Ranking nanobody variants against a bacterial DUF4276 family protein

How does a binder grip a surface where leucines and prolines lie among charged and amide side chains? Covering hydrocarbon is generally favorable, but polar groups that give up water need new partners. A bacterial DUF4276 family protein poses this problem to a nanobody. All structures and outcomes here are computed by a structural model and, however plausible, have not been verified by measurement.

Target sequence: MKEIRYTLLSDGSSDKALLPILTWLLRLHGVECAIQSQWADFRRLPQQPQDHSKRIELSLNLYPCDLLFIHRDAEKEPREKRVSEIKKAVEGIRESVSVPFICVVPVRMTEAWLLFDEAAIRRAAENPRGKQPLNLPNLSKCEELPDPKQYLCQLLRQASGLTGRRLKKFRAREREKIQRIAELIDDFSALQSLSAFQLLEADIKQMLKRQSW

Starting nanobody: EVQLVESGGGVVQPGGSLRLSCAASGFTFRGRLMSWVRQAPGKGPEWVSSIFNSGAFTLYADSVKGRFTISRDNSKNTLYLQMNSLRPEDTALYYCARDLTPEQIQSGRLELPHSSQGTLVTVSS

Structure prediction before any mutation:
């Protein structure tokens, strides 16, 4: 095999931050060939399906792949409920899905996995040498935060060192900066202590063993 | 070898209807997203409509939405385009295509299939 292509289908465009994480996990667990990552982008299509089975089918039709990651934020629900919803959506597709898939269900939301790397946060805030103290959460508590996205936005604002009108302009682009954090992180091993991340990692390891990749 | 053969074109007056067919062979038809593309005289190719491998979801260009209906019969390896309320600007050579990329669908920038003749639709009084 000269290449593995994977597609990420996610709840929103901000979940593209998962792409560096998923590629890192595949590399960590022995994928040595080229990895081509794709995010299933439906934003510019003339019609967009709302039904989850149709979104999965659209992803497979427009973004053919060797491996499909299907993301849902857990939010206030147990991870297992989201996993069950994803599996039922796959079963609801009239044509059999032959591509292996993995459920990606962070506790609360994806941003919980982006709170740990101070240097990446400072670089994404365009102030890498800034001296402002940042109040990063304890890693063991990241999955317990009620609003990890808001917390991360506050860290970016603090890291920027900006005030007034400049800060207002900065805040208009915070979603882009969140995605940038994931691109700047080299090593996601800190997340291996988090429960939802451990489950994702275990699913990836099991899938790689089954596929002999 | 992959073959796509279009048929059902003809001359019709404005407001009329036509049903195009595309017979597919040489590949697993039910596994592929299928599309209709058209090329009007003096213009580049234009994406018209796409249908999922299952038939469960369809996409239409704004210019044809509400007037054209794409469908497929996976047991007959055939793609259809029902064209109603035809207008002179629908005059074009119509082609079927497989596996259009999201960029091709979103941008409408296409290359015509080299091995296909298409079927001519002329809408004139």
């Amino acid at each position: 095999m000269k290449e593995i292509r994977y597609t990420l289908l996610s709840d929103g465009s901000s979940d593209k931050a998962l792409l560096p994480i998923l590629t890192w996990l595949l590399r960590l667990h022995g994928v040595e060939c080229a990895i081509q990552s794709q995010w299933a982008d439906f934003r510019r299509l003339p019609q967009q399906p709302q039904d989850h089975s149709k979104r999965i089918e659209l992803s497979l039709n427009l973004y053919p792949c060797d491996l499909l990651f299907i993301h849902r934020d857990a939010e206030k629900e147990p991870r297992e409920k989201r996993v069950s919803e994803i599996k039922k959506a796959v079963e609801g597709i009239r044509e059999s899905v032959s591509v292996p898939f993995i459920c990606v269900v962070p506790v609360r939301m994806t941003e919980a996995w982006l709170l740990f790397d101070e240097a990446a946060i400072r670089r994404a805030a365009e102030n890498p040498r800034g001296k402002q103290p940042l109040n990063l959460p304890n890693l063991s508590k990241c999955e317990e935060l009620p609003d990890p996205k808001q917390y991360l936005c506050q860290l970016l604002r603090q890291a920027s060192g900006l005030t007034g009108r400049r800060l207002k302009k900065f805040r208009a682009r915070e979603r882009e900066k969140i995605q940038r954090i994931a691109e700047l992180i080299d090593d996601f091993s800190a997340l291996q202590s988090l429960s939802a991340f451990q489950l994702l990692e275990a699913d990836i390891k099991q899938m790689l063993k089954r596929q002999s990749w | 070898e992959v073959q796509l053969v279009e048929s059902g074109g003809g001359v019709v007056q404005p407001g009329g209807s036509l049903r195009l067919s595309c017979a597919a062979s040489g590949f697993t038809f039910r596994g592929r997203l299928m599309s209709w593309v058209r090329q009007a005289p003096g213009k580049g190719p234009e994406w018209v409509s796409s249908i999922f491998n299952s038939g469960a979801f369809t996409l239409y260009a704004d210019s044809v939405k509400g007037r054209f209906t794409i469908s497929r019969d996976n047991s007959k390896n055939t793609l259809y385009l029902q064209m109603n309320s035809l207008r002179p600007e629908d005059t074009a050579l119509y082609y079927c295509a497989r596996d259009l990329t999201p960029e091709q669908i979103q941008s409408g920038r296409l290359e015509l299939p080299h091995s296909s003749q298409g079927t001519l639709v002329t809408v004139s009084s």

Numbering runs sequentially along each chain, without an antibody scheme. All mutations are in the binder, and each variant is compared with the parent sequence, the best design so far.

1. Problem: The starting nanobody has no reliable pose, so its Gly31 and Gln106 have no assignable contacts. What do G31K and Q106I do? Solution: They are expected to enhance affinity greatly, and both enter the parent sequence. Ile106 rests against target Arg44 and Leu45, while binder Lys31 finds no consistent partner. Isoleucine plausibly suits the leucine and the arginine's hydrocarbon stem, although neither mutation is tested alone.

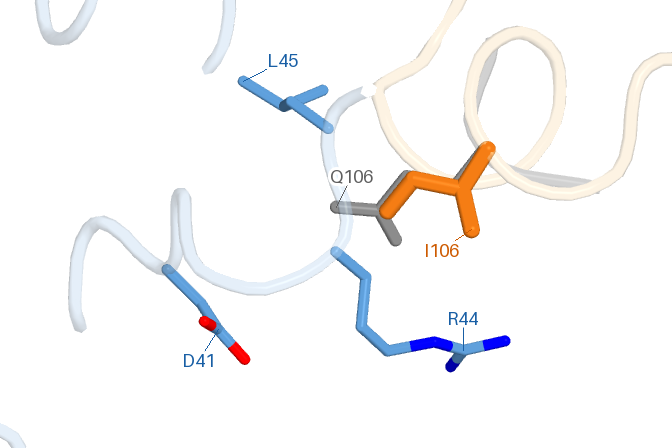
Q106I near target Asp41, Arg44 and Leu45, with the old side chain gray, the new one orange and target residues blue. The close-ups each come from a single predicted structure, whose polar contacts are dashed; the text goes by what most predictions agree on, which may be fewer bonds.

2. Problem: Binder Leu33 lies against target Asn61 and Leu62. How does L33Q fare? Solution: It is expected to reduce affinity sharply, and the pose becomes uncertain. A polar amide is probably a poor cover for the target leucine.

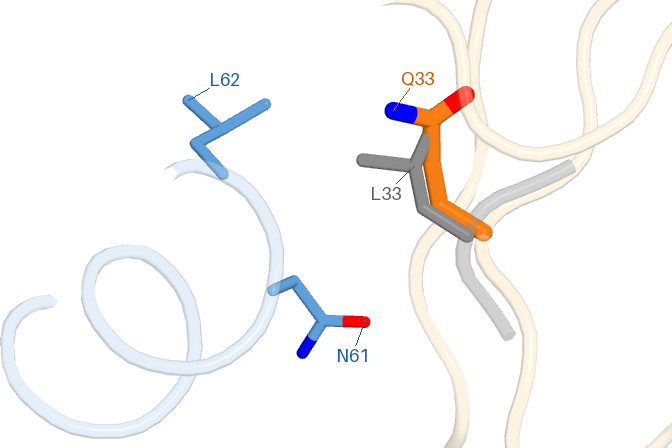
L33Q beside target Asn61 and Leu62.

3. Problem: Binder Arg32 grazes target Asn61, Leu33 covers target Asn61 and Leu62, and Thr58 brushes target Gln47. What follows from R32E, L33I and T58R? Solution: A large reduction in affinity is expected, with no dependable pose. The altered charges or isoleucine's different branching could be responsible.

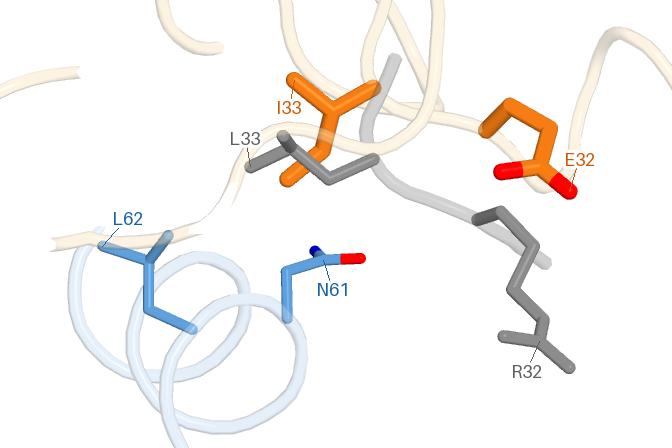
L33I and R32E with target Asn61 and Leu62.

4. Problem: Binder Leu33 meets target Asn61 and Leu62, Ala56 skims target Lys54 and Glu57, and Leu110 has no lasting target contact. What about L33F, A56G and L110V? Solution: This variant is expected to enhance affinity greatly and becomes the parent sequence. Phe33 keeps the same partners, Gly56 forms a backbone hydrogen bond to target Lys54, and Val110 remains unengaged. A broader ring and a more flexible backbone may both help, but their shares cannot be separated.

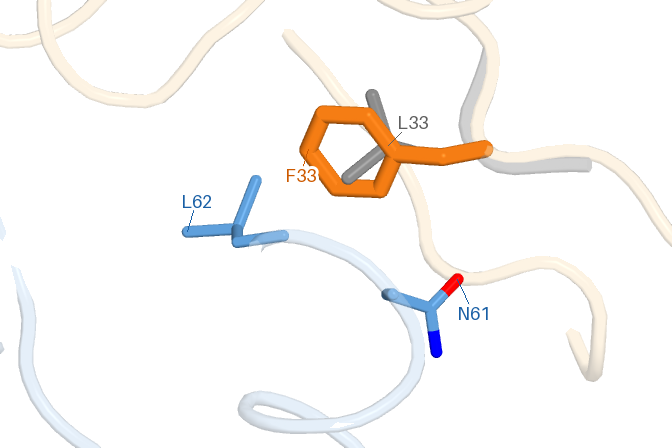
L33F beside target Asn61 and Leu62.

5. Problem: Binder Phe57 lies along target Gln47, Gln48 and Pro49, Leu59 meets target Gln47, and Ile106 meets target Arg44 and Leu45. What do F57S, L59A and I106V do? Solution: Together they are expected to reduce affinity severely. The nanobody cannot be placed reliably, perhaps because three smaller side chains cover too little of this target loop.

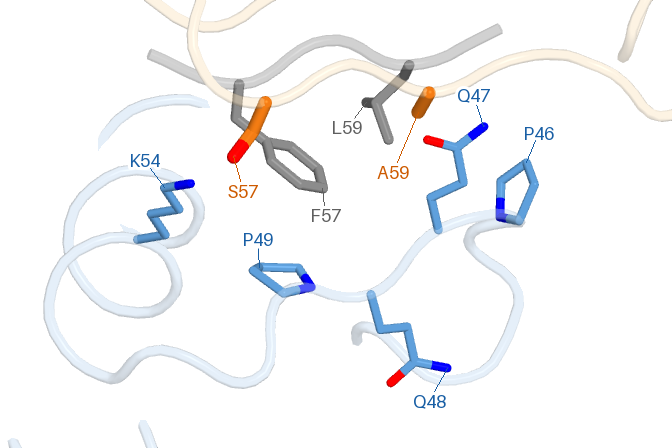
F57S and L59A near target Pro46, Gln47, Gln48 and Pro49.

6. Problem: Binder Phe33 covers target Asn61 and Leu62, Phe57 spans target Gln47 to Pro49, and Ile105 touches target Pro46. How do F33Q, F57P and I105P fare? Solution: Affinity is expected to fall steeply, and no clear pose emerges. Losing two aromatic rings probably costs packing, and the prolines may distort the binder's backbone.

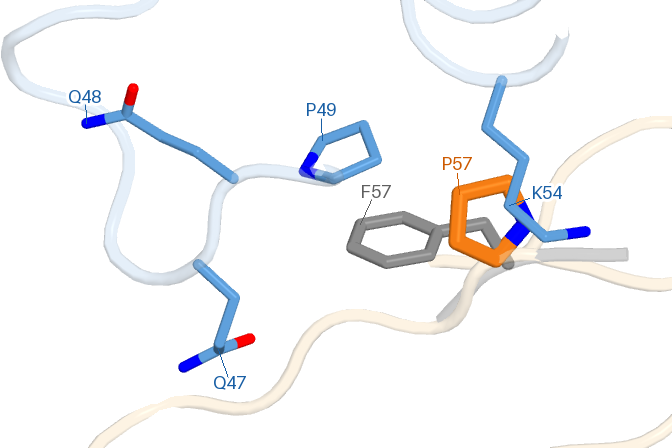
F57P, overlaid on the parent's pose, with target Gln47, Gln48, Pro49 and Lys54.

7. Problem: Binder Gly56 hydrogen-bonds through its backbone to target Lys54, and Leu59 rests on target Gln47. What follows from G56D and L59N? Solution: The pair is expected to reduce affinity greatly, leaving the pose unresolved. Aspartate may restrict a conformation that glycine allows, or asparagine may fail to replace leucine's packing.

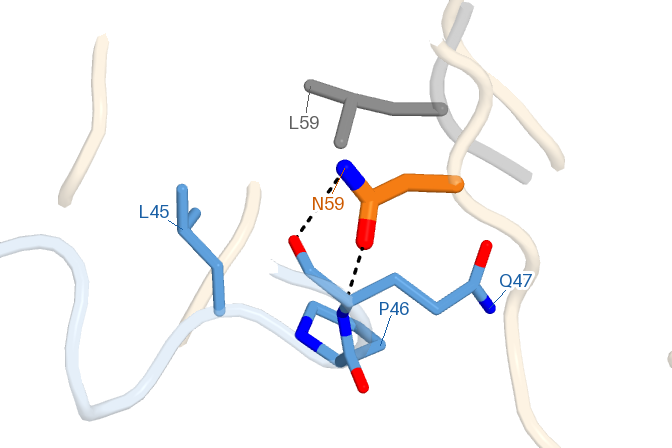
L59N near target Leu45, Pro46 and Gln47.

8. Problem: Binder Asn53 hydrogen-bonds to target Asn61 through both backbone and side chain. What does N53K do? Solution: It is expected to reduce affinity. Lys53 keeps the backbone bond and leans on Asn61, but the side-chain bond disappears, and binder Phe57 loses target Gln48. The short amide probably matches its partner's geometry better.

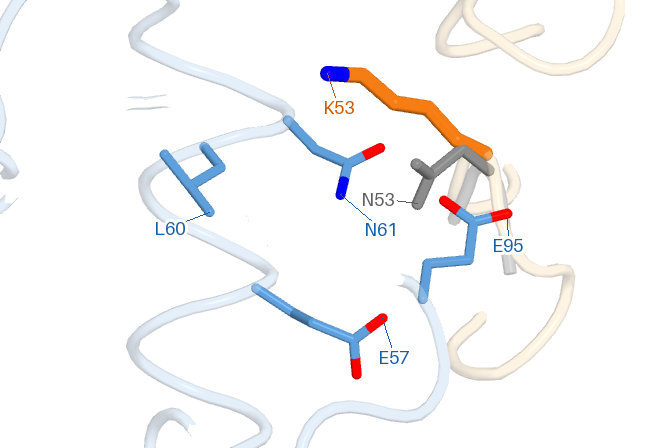
N53K with target Glu57, Leu60, Asn61 and Glu95.

9. Problem: Binder Phe33 covers target Asn61 and Leu62, Phe52 lies on target Glu57, Leu58 and Asn61, and Asn53 bonds twice to that asparagine. What about F33Y, F52S and N53Y? Solution: They are expected to reduce affinity sharply. Tyr33 keeps its partners, while Ser52 hydrogen-bonds to target Glu57 but loses Leu58 and Asn61. Tyr53 contacts target Glu57, Asn61 and Glu95, retaining only its backbone bond. Elsewhere the binder gains several contacts, though its Ile106 leaves target Leu45. The lost packing and amide bond may outweigh the gains.

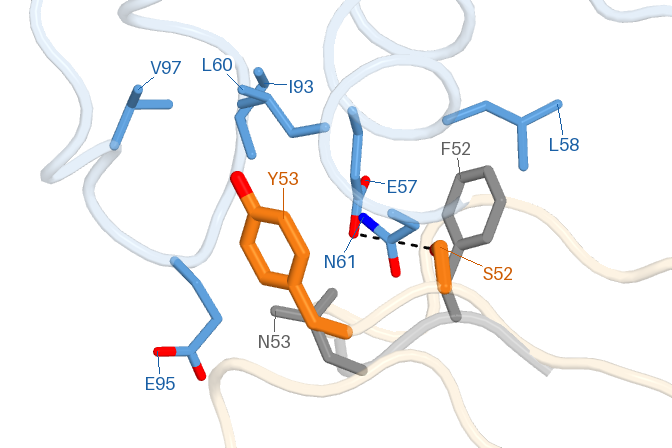
N53Y and F52S near target Glu57, Leu58, Asn61 and Glu95.

10. Problem: Binder Phe52 contacts target Glu57, Leu58 and Asn61, and binder Ser54 hydrogen-bonds to that glutamate. How do F52R and S54H fare? Solution: A large loss of affinity is expected, with no trustworthy pose. Although arginine could complement glutamate's charge, the new side chains may fit poorly against the helix.

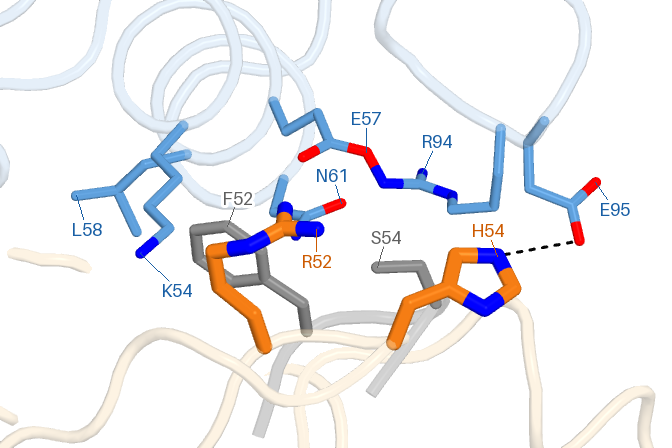
F52R and S54H near target Lys54, Glu57, Leu58 and Asn61.

11. Problem: Binder Phe57 spans target Gln47 to Pro49, and Ile105 sits on target Pro46. What do F57D and I105Q do? Solution: They are expected to reduce affinity severely, and the model settles on no firm pose. Polar replacements probably suit the target's proline rings poorly.

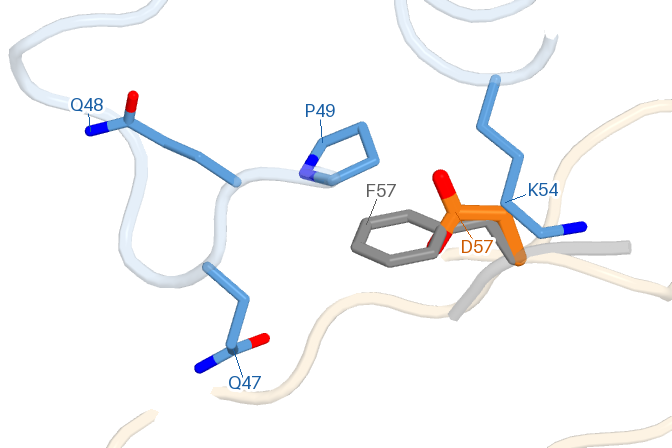
F57D, overlaid on the parent's pose, with target Gln47, Gln48, Pro49 and Lys54.

12. Problem: Binder Phe52 rests on target Glu57, Leu58 and Asn61. What follows from F52T? Solution: This mutation is expected to enhance affinity and joins the parent sequence. Thr52 keeps all three partners and adds a hydrogen bond to Glu57. Binder Arg30 and Asn53 gain packing against target Glu95 and Asn61 respectively, and binder Ser54 adds a backbone bond to Glu57, although Ile106 loses target Leu45. Threonine seems to combine a useful hydroxyl with a methyl group for packing that serine lacks.

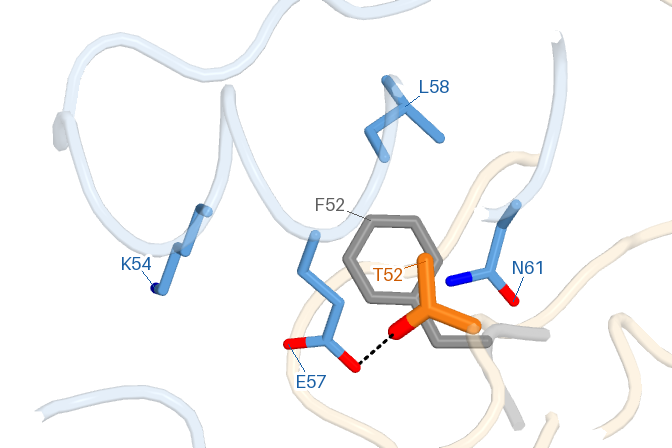
F52T beside target Lys54, Glu57, Leu58 and Asn61.

13. Problem: Binder Arg32 grazes target Asn61, Phe33 covers target Asn61 and Leu62, and Pro102 meets target Leu62 and Tyr63. What about R32N, F33W and P102L? Solution: The combination is expected to reduce affinity. Asn32 has no stable partner, Trp33 keeps the ring's contacts, and Leu102 touches target Leu45 and Tyr63. Binder Leu59 gains target Leu45, but Ile105 loses target Pro46. The added bulk may displace neighboring packing.

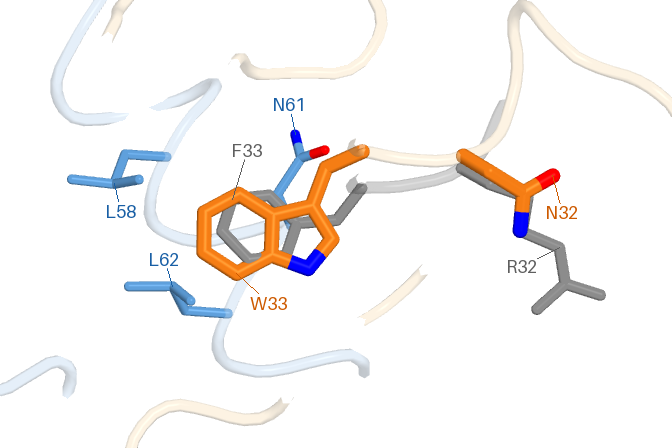
F33W and R32N near target Leu58, Asn61 and Leu62.

14. Problem: Binder Ser54 bonds twice to target Glu57 and touches target Glu95, while Pro102 meets target Leu62 and Tyr63. How do S54K and P102R fare? Solution: Affinity is expected to stay about the same, and the parent sequence is retained. Binder Lys54 keeps the backbone bond and touches target Ser96. Arg102 forms a salt bridge with target Asp41 and hydrogen-bonds to the backbones of Asp41 and Arg43, but approaches the latter's positive charge. Other contacts form with target Leu45 and Glu57, while binder Arg30 and Asn74 lose target Glu95. Gains and losses plausibly cancel.

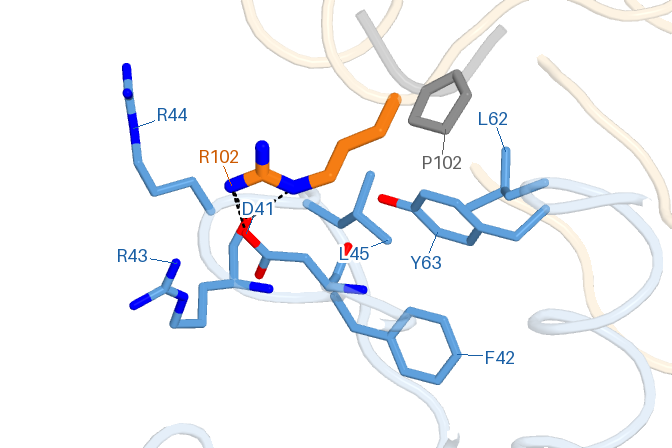
P102R with target Asp41, Arg43, Leu62 and Tyr63.

15. Problem: Binder Arg30 forms a salt bridge with target Glu95, Thr52 hydrogen-bonds to target Glu57, and Gly56 now only brushes target Lys54 and Glu57. What do R30H, T52Y and G56Q do? Solution: They are expected to reduce affinity greatly. His30 scarcely reaches Glu95, Tyr52 packs against the helix without the hydrogen bond, and Gln56 meets target Arg94. Binder Asn74 loses its bond to Glu95, and binder Asn53 and Phe57 lose some packing. Weaker pairing with both glutamates is a likely cause.

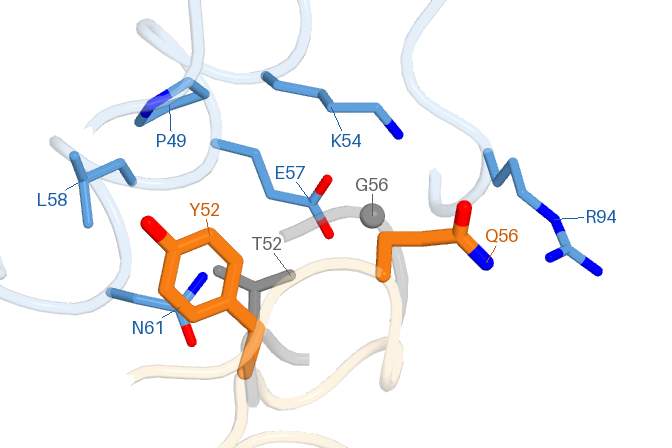
T52Y and G56Q near target Glu57, Leu58, Asn61 and Arg94.

Variant 12 ranks best overall. It carries G31K, L33F, F52T, A56G, Q106I and L110V, which together are expected to enhance affinity greatly over the start, and its interface is predicted with confidence.

Final sequence: EVQLVESGGGVVQPGGSLRLSCAASGFTFRKRFMSWVRQAPGKGPEWVSSITNSGGFTLYADSVKGRFTISRDNSKNTLYLQMNSLRPEDTALYYCARDLTPEQIISGRVELPHSSQGTLVTVSS

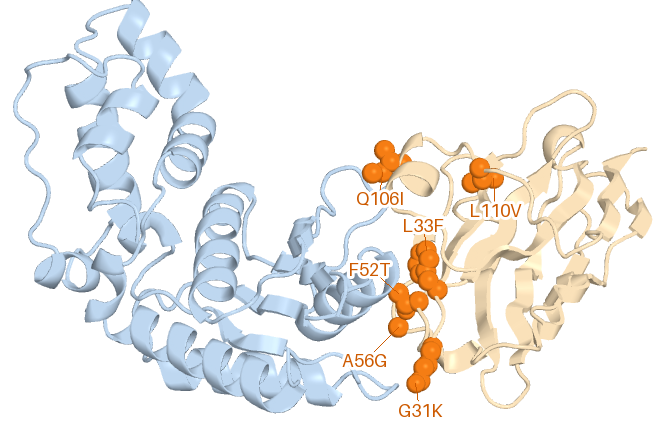
The final complex, with the target pale blue, the binder pale orange and side chains that differ from the start as orange spheres.

The predictions favor hydrophobic cover for the target loop from Arg44 to Pro49, supplied by binder Trp47, Phe57, Leu59, Ile105 and Ile106. Binder Phe33 and Pro102 extend that cover over target Leu62, although arginine at 102 is tolerated alongside S54K. Against the target helix, they favor short polar binder residues: Thr52 and Ser54 for target Glu57, and Asn53 for target Asn61. Binder Arg30 and Asn74 pair with target Glu95, and the leading variants keep glycine at 56.

Single mutations argue against glutamine at binder position 33 and lysine at 53, and prefer threonine to phenylalanine at 52. Combined mutations suggest, less directly, avoiding other bulky residues at 52, larger side chains at 56, and small or polar replacements at 57, 59 and 105.